Interviewer: How does a nanobody grip a helical surface where acidic and basic side chains lie among small and greasy ones? That is the problem posed by this WXG100 family type VII secretion target from Nocardioides.

The target sequence, possibly a single domain, is: MTVNLTHDSMRRAIAALAKASHQLAEDSARADLRVTAFLDSGWSGVAAERFDEAWQEWKTAAEQVQDGLTSMSELVKAAHADLVHQDDESQRRLDSLAQRLVDRLG

The starting nanobody is: EVQLVESGGGLVQAGESLRLSCAASGSSISSAIAGWYRQPPGKQREGVAAINKSGFTLYAESVKGRFAISKANAKNTVYLQMNSLRPEDTAVYYCKVFLDGVDYWGQGTQVTVSS

Predicted structure:
Amino acid sequence: MTVNLTHDSMRRAIAALAKASHQLAEDSARADLRVTAFLDSGWSGVAAERFDEAWQEWKTAAEQVQDGLTSMSELVKAAHADLVHQDDESQRRLDSLAQRLVDRLG
Amino acid sequence: EVQLVESGGGLVQAGESLRLSCAASGSSISSAIAGWYRQPPGKQREGVAAINKSGFTLYAESVKGRFAISKANAKNTVYLQMNSLRPEDTAVYYCKVFLDGVDYWGQGTQVTVSS
């Protein structure tokens, strides 16, 4: 059914967005451990200061992307929950109407 | 402005355990990325462990299975549980917290592991 395909697509999208967020967080943390050790190696001067500033900016941007992916996953999850609720409610209304029609004819 | 204070270091025998604490003040660290770094005598500082706001942890290969990082948001504190300590774990251990685009560092705590 078309509704079942929509549910599967939404579930896959939720999972894919969450996985992308976790993967970026993992890669960022791994990179930060290595970059921090490099900056502590005694490298100094204007070039080292500029690199450190750029790295802090990059970490901030990566965190914003992680948060955005998580937020998109949560939005799809909320939309999916709403779709499930509406489908159940519509089916109950149809069943109720059908039963009232049967009772009248009967 | 975040202030970090490490504690829990000391002198221990090989095979023993220590737990380091990094108490944060000035801001909540619940959204922070936290990590532990160490500087062995005469060597450059190296990364030991990190934990992000979602609780994902990462460890240096040399400490995997022996060390565990955790973050207690209610106490605004980051921990490093160090088990099965070896003489090569001897170092000054530093806490780092990344919050709101800024890295904050503690003062360091000495860990010495004797044979």

Designer: All structures and binding effects here come from a computer model, not from measurement. Numbering runs sequentially along each chain rather than by an antibody scheme. Each mutant is compared with the incumbent, the best design so far.

Interviewer: Take binder serine 31 to aspartate with lysine 53 to glutamine.

Designer: Ser31 in CDR1 grazes target Glu63, while Lys53 in CDR2 forms salt bridges with target Glu63 and Asp67. Predicted affinity is lower, and no reliable pose emerges. Removing a positive charge and adding a negative one beside an acidic patch could each hurt.

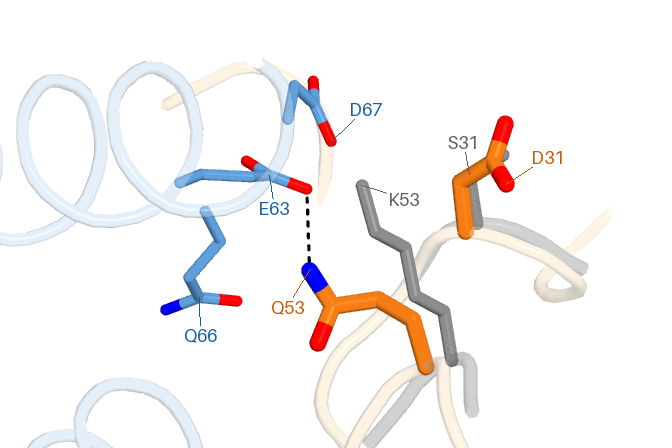
Lysine 53 to glutamine and serine 31 to aspartate near target Glu63, Gln66 and Asp67, with old side chains gray, new ones orange and target residues blue. In every panel, a dashed line is a polar contact in that particular model; the description keeps to bonds found in a majority of the models.

Interviewer: What about binder aspartate 103 to asparagine?

Designer: Asp103 in CDR3 hydrogen-bonds to target Gln56 and pairs with target Lys59, although it lies near the like-charged target Asp32. The change is predicted to be damaging, leaving the placement uncertain. Asparagine keeps the shape without the charge, so the attraction to Lys59 probably outweighs the repulsion.

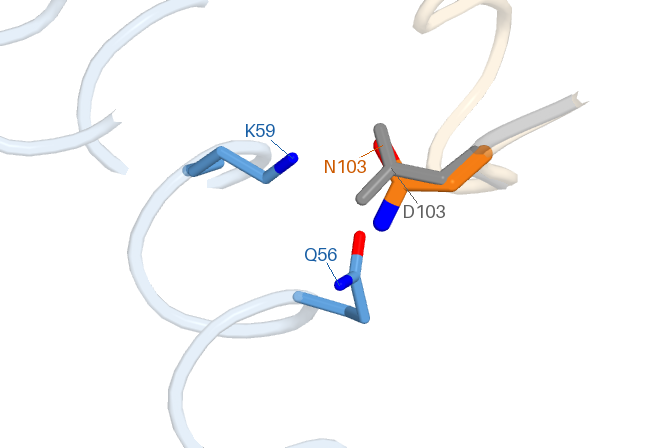
Aspartate 103 to asparagine, laid onto the incumbent's pose beside target Gln56 and Lys59.

Interviewer: And binder lysine 53 to alanine?

Designer: Lys53 is the partner of target Glu63 and Asp67. With alanine, predicted affinity is lower and the model finds no convincing arrangement. A methyl group can neither reach nor neutralize those carboxylates, which suggests the salt bridges matter.

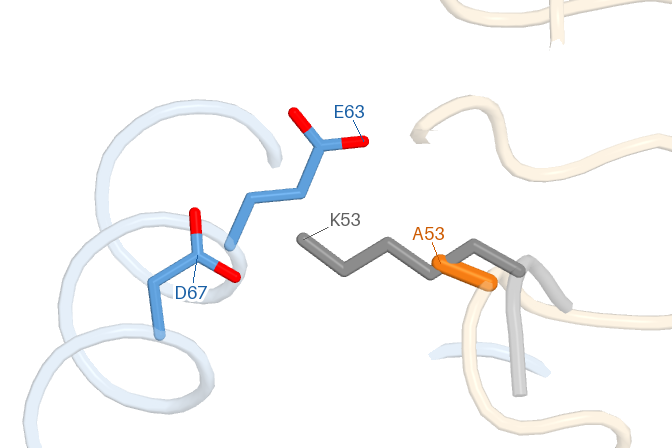
Lysine 53 to alanine, with target Glu63 and Asp67.

Interviewer: Suppose binder phenylalanine 98 goes to leucine and glycine 101 to aspartate.

Designer: Both are in CDR3, where Phe98 rests against target Lys59 and Gly101 skims target Gln56 and Thr60. The pair is predicted to be damaging, with no dependable pose. Leucine may cover less surface, or aspartate may constrain the loop. The starting design remains the incumbent.

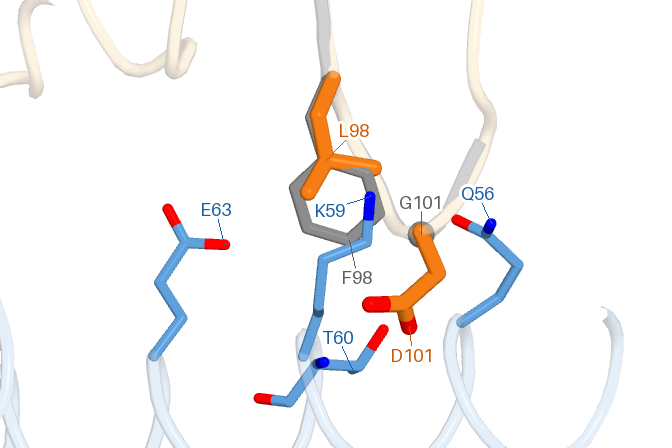
Phenylalanine 98 to leucine and glycine 101 to aspartate, laid onto the incumbent's pose near target Gln56, Lys59, Thr60 and Glu63.

Interviewer: How about binder phenylalanine 56 to glutamine with phenylalanine 98 to tryptophan?

Designer: Phe56 in CDR2 lies against target Glu26, and Phe98 against target Lys59. Predicted affinity is higher, making this the incumbent. Binder Gln56 packs against target His22 and hydrogen-bonds to its backbone. Trp98 spreads across target Lys59, Thr60 and Glu63 and hydrogen-bonds to the target's own Gln56. Binder Asp103 also comes near the like-charged target Asp52. The broad indole, with its ring NH, plausibly suits this partly polar surface, but either change could supply the gain.

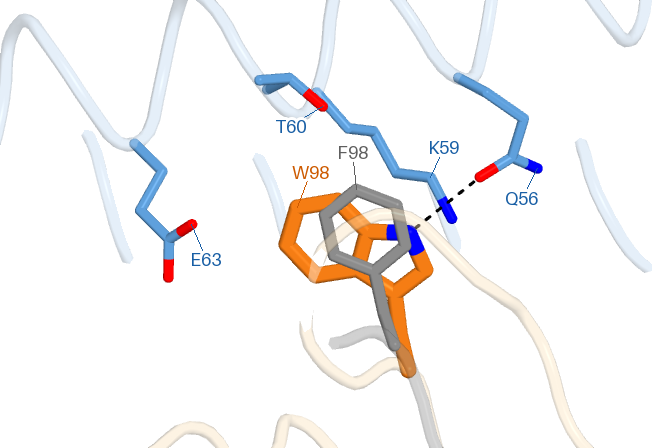
Phenylalanine 98 to tryptophan, with target Gln56, Lys59, Thr60 and Glu63.

Interviewer: What does binder lysine 53 to arginine do?

Designer: Lys53 still bridges to target Glu63 and Asp67. Although the charge is preserved, predicted affinity is much lower, and the complex has no trustworthy pose. Perhaps the wide, flat guanidinium cannot sit where lysine's compact amine does.

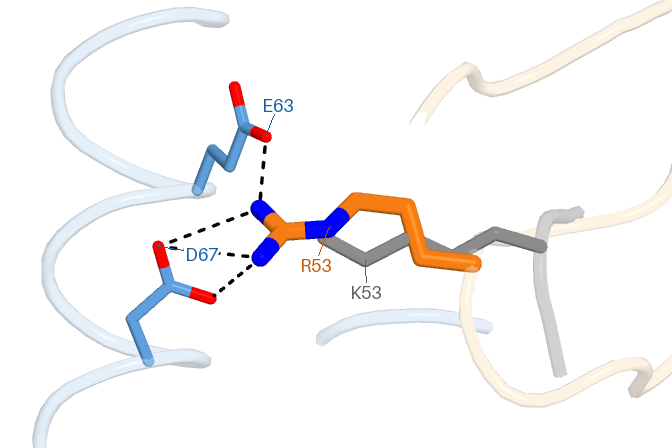
Lysine 53 to arginine, with target Glu63 and Asp67.

Interviewer: Consider binder glutamine 56 to phenylalanine with tryptophan 98 to valine.

Designer: Binder Gln56 engages target His22, and Trp98 covers the stretch from target Gln56 to Glu63. This mutant is predicted to be severely damaging and cannot be placed with confidence. Neither replacement side chain can hydrogen-bond, and valine is far smaller than tryptophan, so both may contribute.

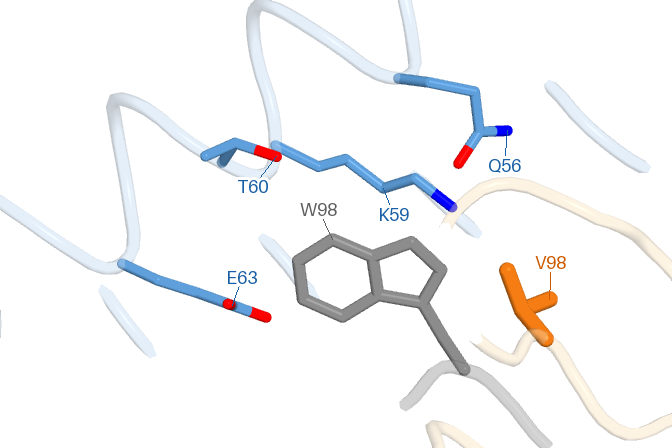
Tryptophan 98 to valine, with target Gln56, Lys59, Thr60 and Glu63.

Interviewer: And binder lysine 53 to arginine with tryptophan 98 to tyrosine?

Designer: Lys53 meets target Glu63 and Asp67, while Trp98 touches target Gln56, Lys59, Thr60 and Glu63. Predicted affinity is far lower, without a credible pose. Arginine alone already brings a large predicted loss, so this says little about tyrosine.

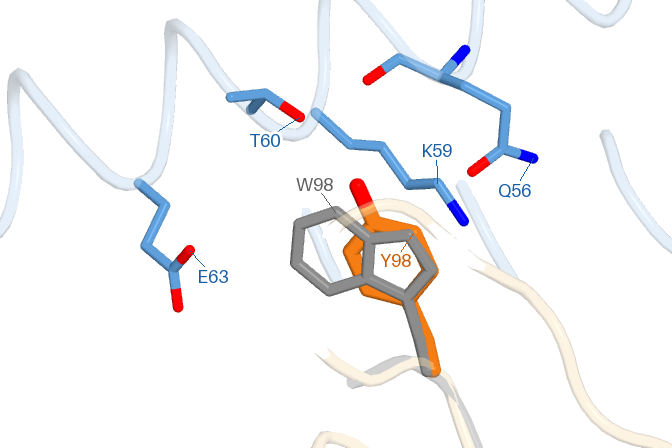
Tryptophan 98 to tyrosine, laid onto the incumbent's pose beside target Gln56, Lys59, Thr60 and Glu63.

Interviewer: What happens with binder asparagine 52 to histidine and leucine 58 to glutamate?

Designer: In CDR2, Asn52 brushes target Ala25, Glu26 and Ala29, and Leu58 leans on target Glu26, Ala29 and Arg30. The combination is predicted to be damaging. Yet His52 packs against target Ala25 and Glu63 and hydrogen-bonds to Glu63 and Gln66, while Glu58 keeps Ala29 and forms a salt bridge with Arg30. The cost may lie in Glu58 approaching the like-charged Glu26, or in binder Gln56 losing its hydrogen bond to target His22.

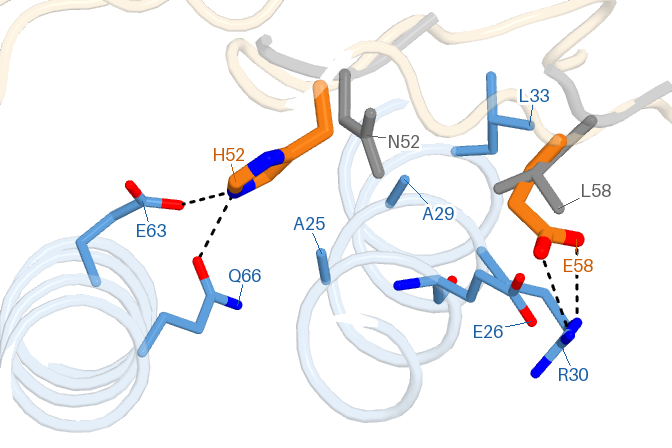
Leucine 58 to glutamate and asparagine 52 to histidine, with target Ala25, Glu26, Ala29, Arg30, Glu63 and Gln66.

Interviewer: How does binder tryptophan 98 to isoleucine fare?

Designer: Trp98 hydrogen-bonds to target Gln56 and lies over Lys59, Thr60 and Glu63. Predicted affinity is sharply lower, and the binding arrangement becomes uncertain. With nothing else changed, the likely lesson is that greasiness cannot replace the indole's breadth and hydrogen bond.

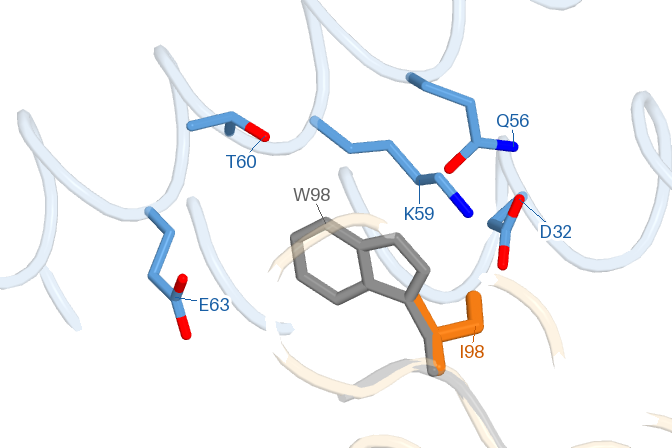
Tryptophan 98 to isoleucine, laid onto the incumbent's pose near target Asp32, Gln56, Lys59, Thr60 and Glu63.

Interviewer: And binder leucine 58 to valine?

Designer: Leu58 contacts target Glu26, Ala29 and Arg30. Shortening it is predicted to be advantageous, and this mutant becomes the incumbent. Val58 stays against Ala29 and Arg30 but draws back from Glu26. It may fit more comfortably while keeping hydrocarbon away from a carboxylate.

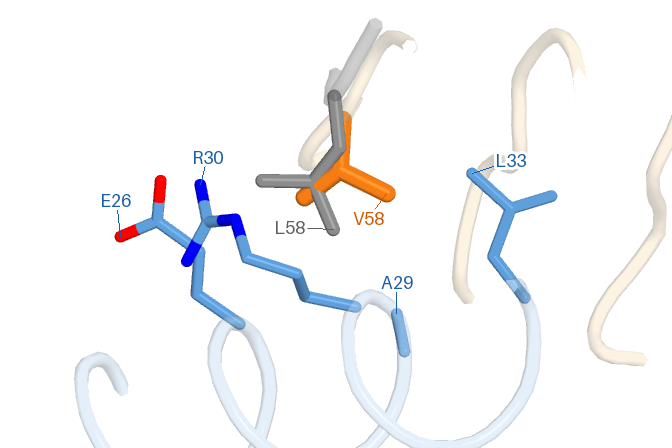
Leucine 58 to valine, with target Glu26, Ala29, Arg30 and Leu33.

Interviewer: What about binder valine 58 to threonine with glycine 101 to arginine?

Designer: Val58 sits on target Ala29 and Arg30, and Gly101 only skims target Gln56 and Thr60. Here predicted affinity is lower. Thr58 keeps the packing and hydrogen-bonds to Arg30, and Arg101 packs against Thr60, but binder Gln56 loses a contact it has with target Glu26 in the incumbent. Burying a hydroxyl or giving up glycine's flexibility might cost more than the additions return.

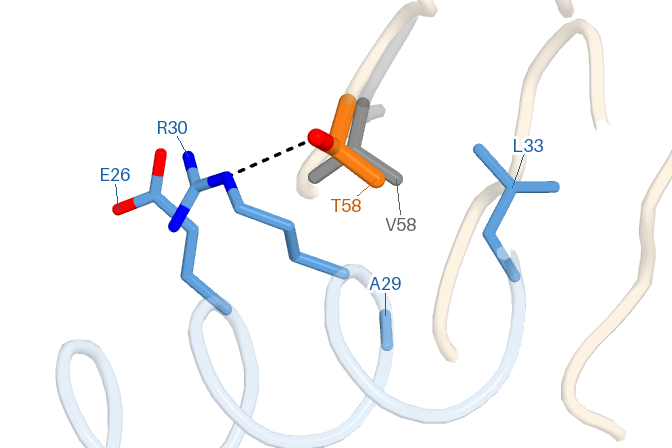
Valine 58 to threonine, with target Glu26, Ala29, Arg30 and Leu33.

Interviewer: Take binder lysine 53 to glutamate with lysine 96 to isoleucine.

Designer: Lys53 pairs with target Glu63 and Asp67. Lys96 in CDR3 pairs with target Asp32 and hydrogen-bonds to Thr36, though it is close to the target's positive Lys59. Together the changes are predicted to be highly damaging, and no reliable pose results. Glutamate would face other acids and isoleucine would leave Asp32 unpartnered, but their effects cannot be separated.

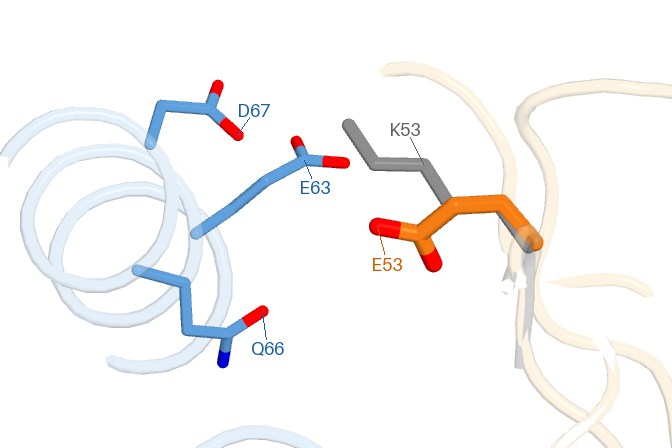
Lysine 53 to glutamate, laid onto the incumbent's pose beside target Glu63, Gln66 and Asp67.

Interviewer: Suppose binder threonine 57 goes to asparagine and aspartate 103 to serine.

Designer: Thr57 in CDR2 grazes target Glu26. Asp103 engages target Gln56 and Lys59, with target Asp32 and Asp52 nearby. Predicted affinity is lower. Asn57 makes no lasting contact, and Ser103 only brushes target Gln56. Elsewhere, binder Lys53 loses Asp67, Lys96 loses Asp32, and Gln44 loses a hydrogen bond to the backbone of target Ser41. As with asparagine at 103, the missing charge is a plausible cause, though position 57 may contribute.

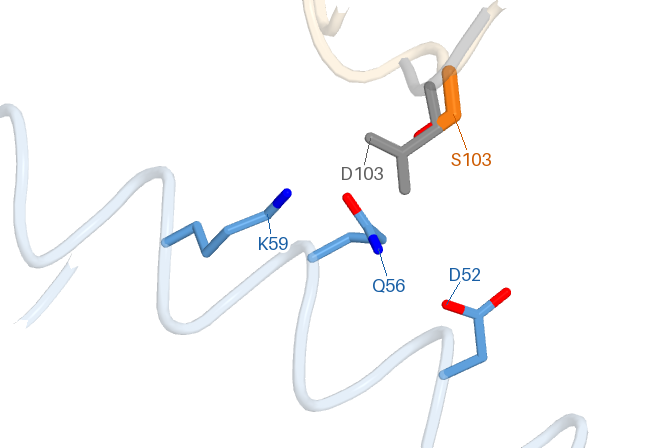
Aspartate 103 to serine, with target Asp52, Gln56 and Lys59.

Interviewer: What does binder glutamine 56 to phenylalanine do alone?

Designer: Binder Gln56 packs against target His22 and Glu26 and hydrogen-bonds to the His22 backbone. Restoring the original residue is predicted to be damaging. Phe56 keeps Glu26 but loses His22. Binder Val58 gains contact with Glu26, Gln44 loses its hydrogen bond to target Ser41, and Asp103 moves away from target Asp32. Contact with His22 seems valuable, and the ring may be the wrong shape to make it.

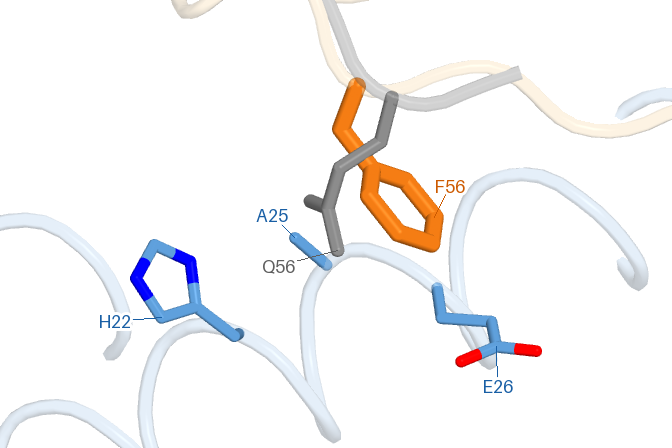
Glutamine 56 to phenylalanine, with target His22, Ala25 and Glu26.

Interviewer: And binder asparagine 52 to threonine with glutamine 56 to isoleucine?

Designer: Asn52 lightly touches target Ala25 and Glu26, while binder Gln56 holds target His22 and Glu26. Predicted affinity is higher, so this becomes the incumbent. Thr52 brushes target Ala25 and Ala29. Ile56 packs against His22 and Glu26 without the hydrogen bond, suggesting that reaching His22 matters more than bonding to it. Neither change can be credited separately.

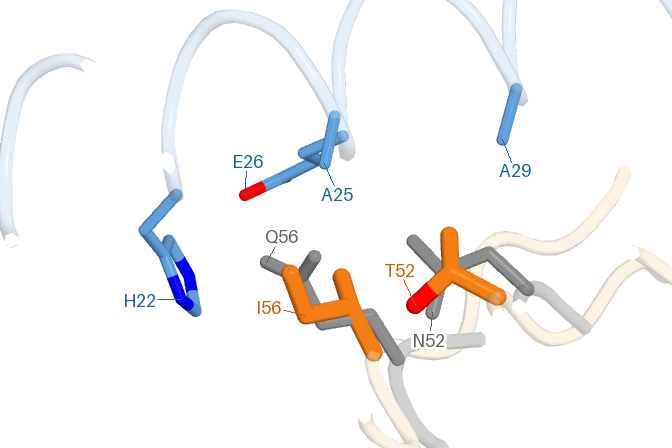
Glutamine 56 to isoleucine and asparagine 52 to threonine, with target His22, Ala25, Glu26 and Ala29.

Interviewer: Which design comes out best overall?

Designer: That one, carrying Thr52, Ile56, Val58 and Trp98. Its predicted affinity is far higher than the starting design's, and its modelled interface is moderately confident.

Its sequence is: EVQLVESGGGLVQAGESLRLSCAASGSSISSAIAGWYRQPPGKQREGVAAITKSGITVYAESVKGRFAISKANAKNTVYLQMNSLRPEDTAVYYCKVWLDGVDYWGQGTQVTVSS

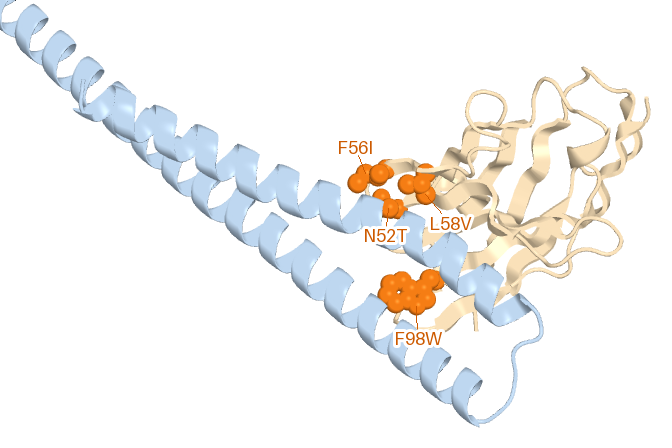
The whole final complex, with the target pale blue, the binder pale orange and side chains that differ from the start as orange spheres.

Interviewer: So what does this target want from a binder?

Designer: The predictions favor lysine specifically at binder position 53, facing target Glu63 and Asp67, and aspartate at 103, facing target Gln56 and Lys59. They favor tryptophan at 98 across target Lys59, Thr60 and Glu63. In CDR2, they favor compact valine at 58 against target Ala29 and Arg30, and a side chain at 56 that reaches target His22, best seen as isoleucine alongside Thr52.

Binder Lys96 pairs with target Asp32, though it is never changed alone. Other modelled support goes untested: binder Tyr37 and Ala50 against target Leu33, Tyr37 and Trp105 against Thr36, Gln44 against Ser41, and Arg45 paired with Asp40.

The predictions argue against neutralizing 53 or 103, putting arginine at 53, a smaller aliphatic residue at 98 or phenylalanine at 56. They also warn against assuming that extra polar contacts will help, since mutants that add them around positions 52 and 58 still have lower predicted affinity.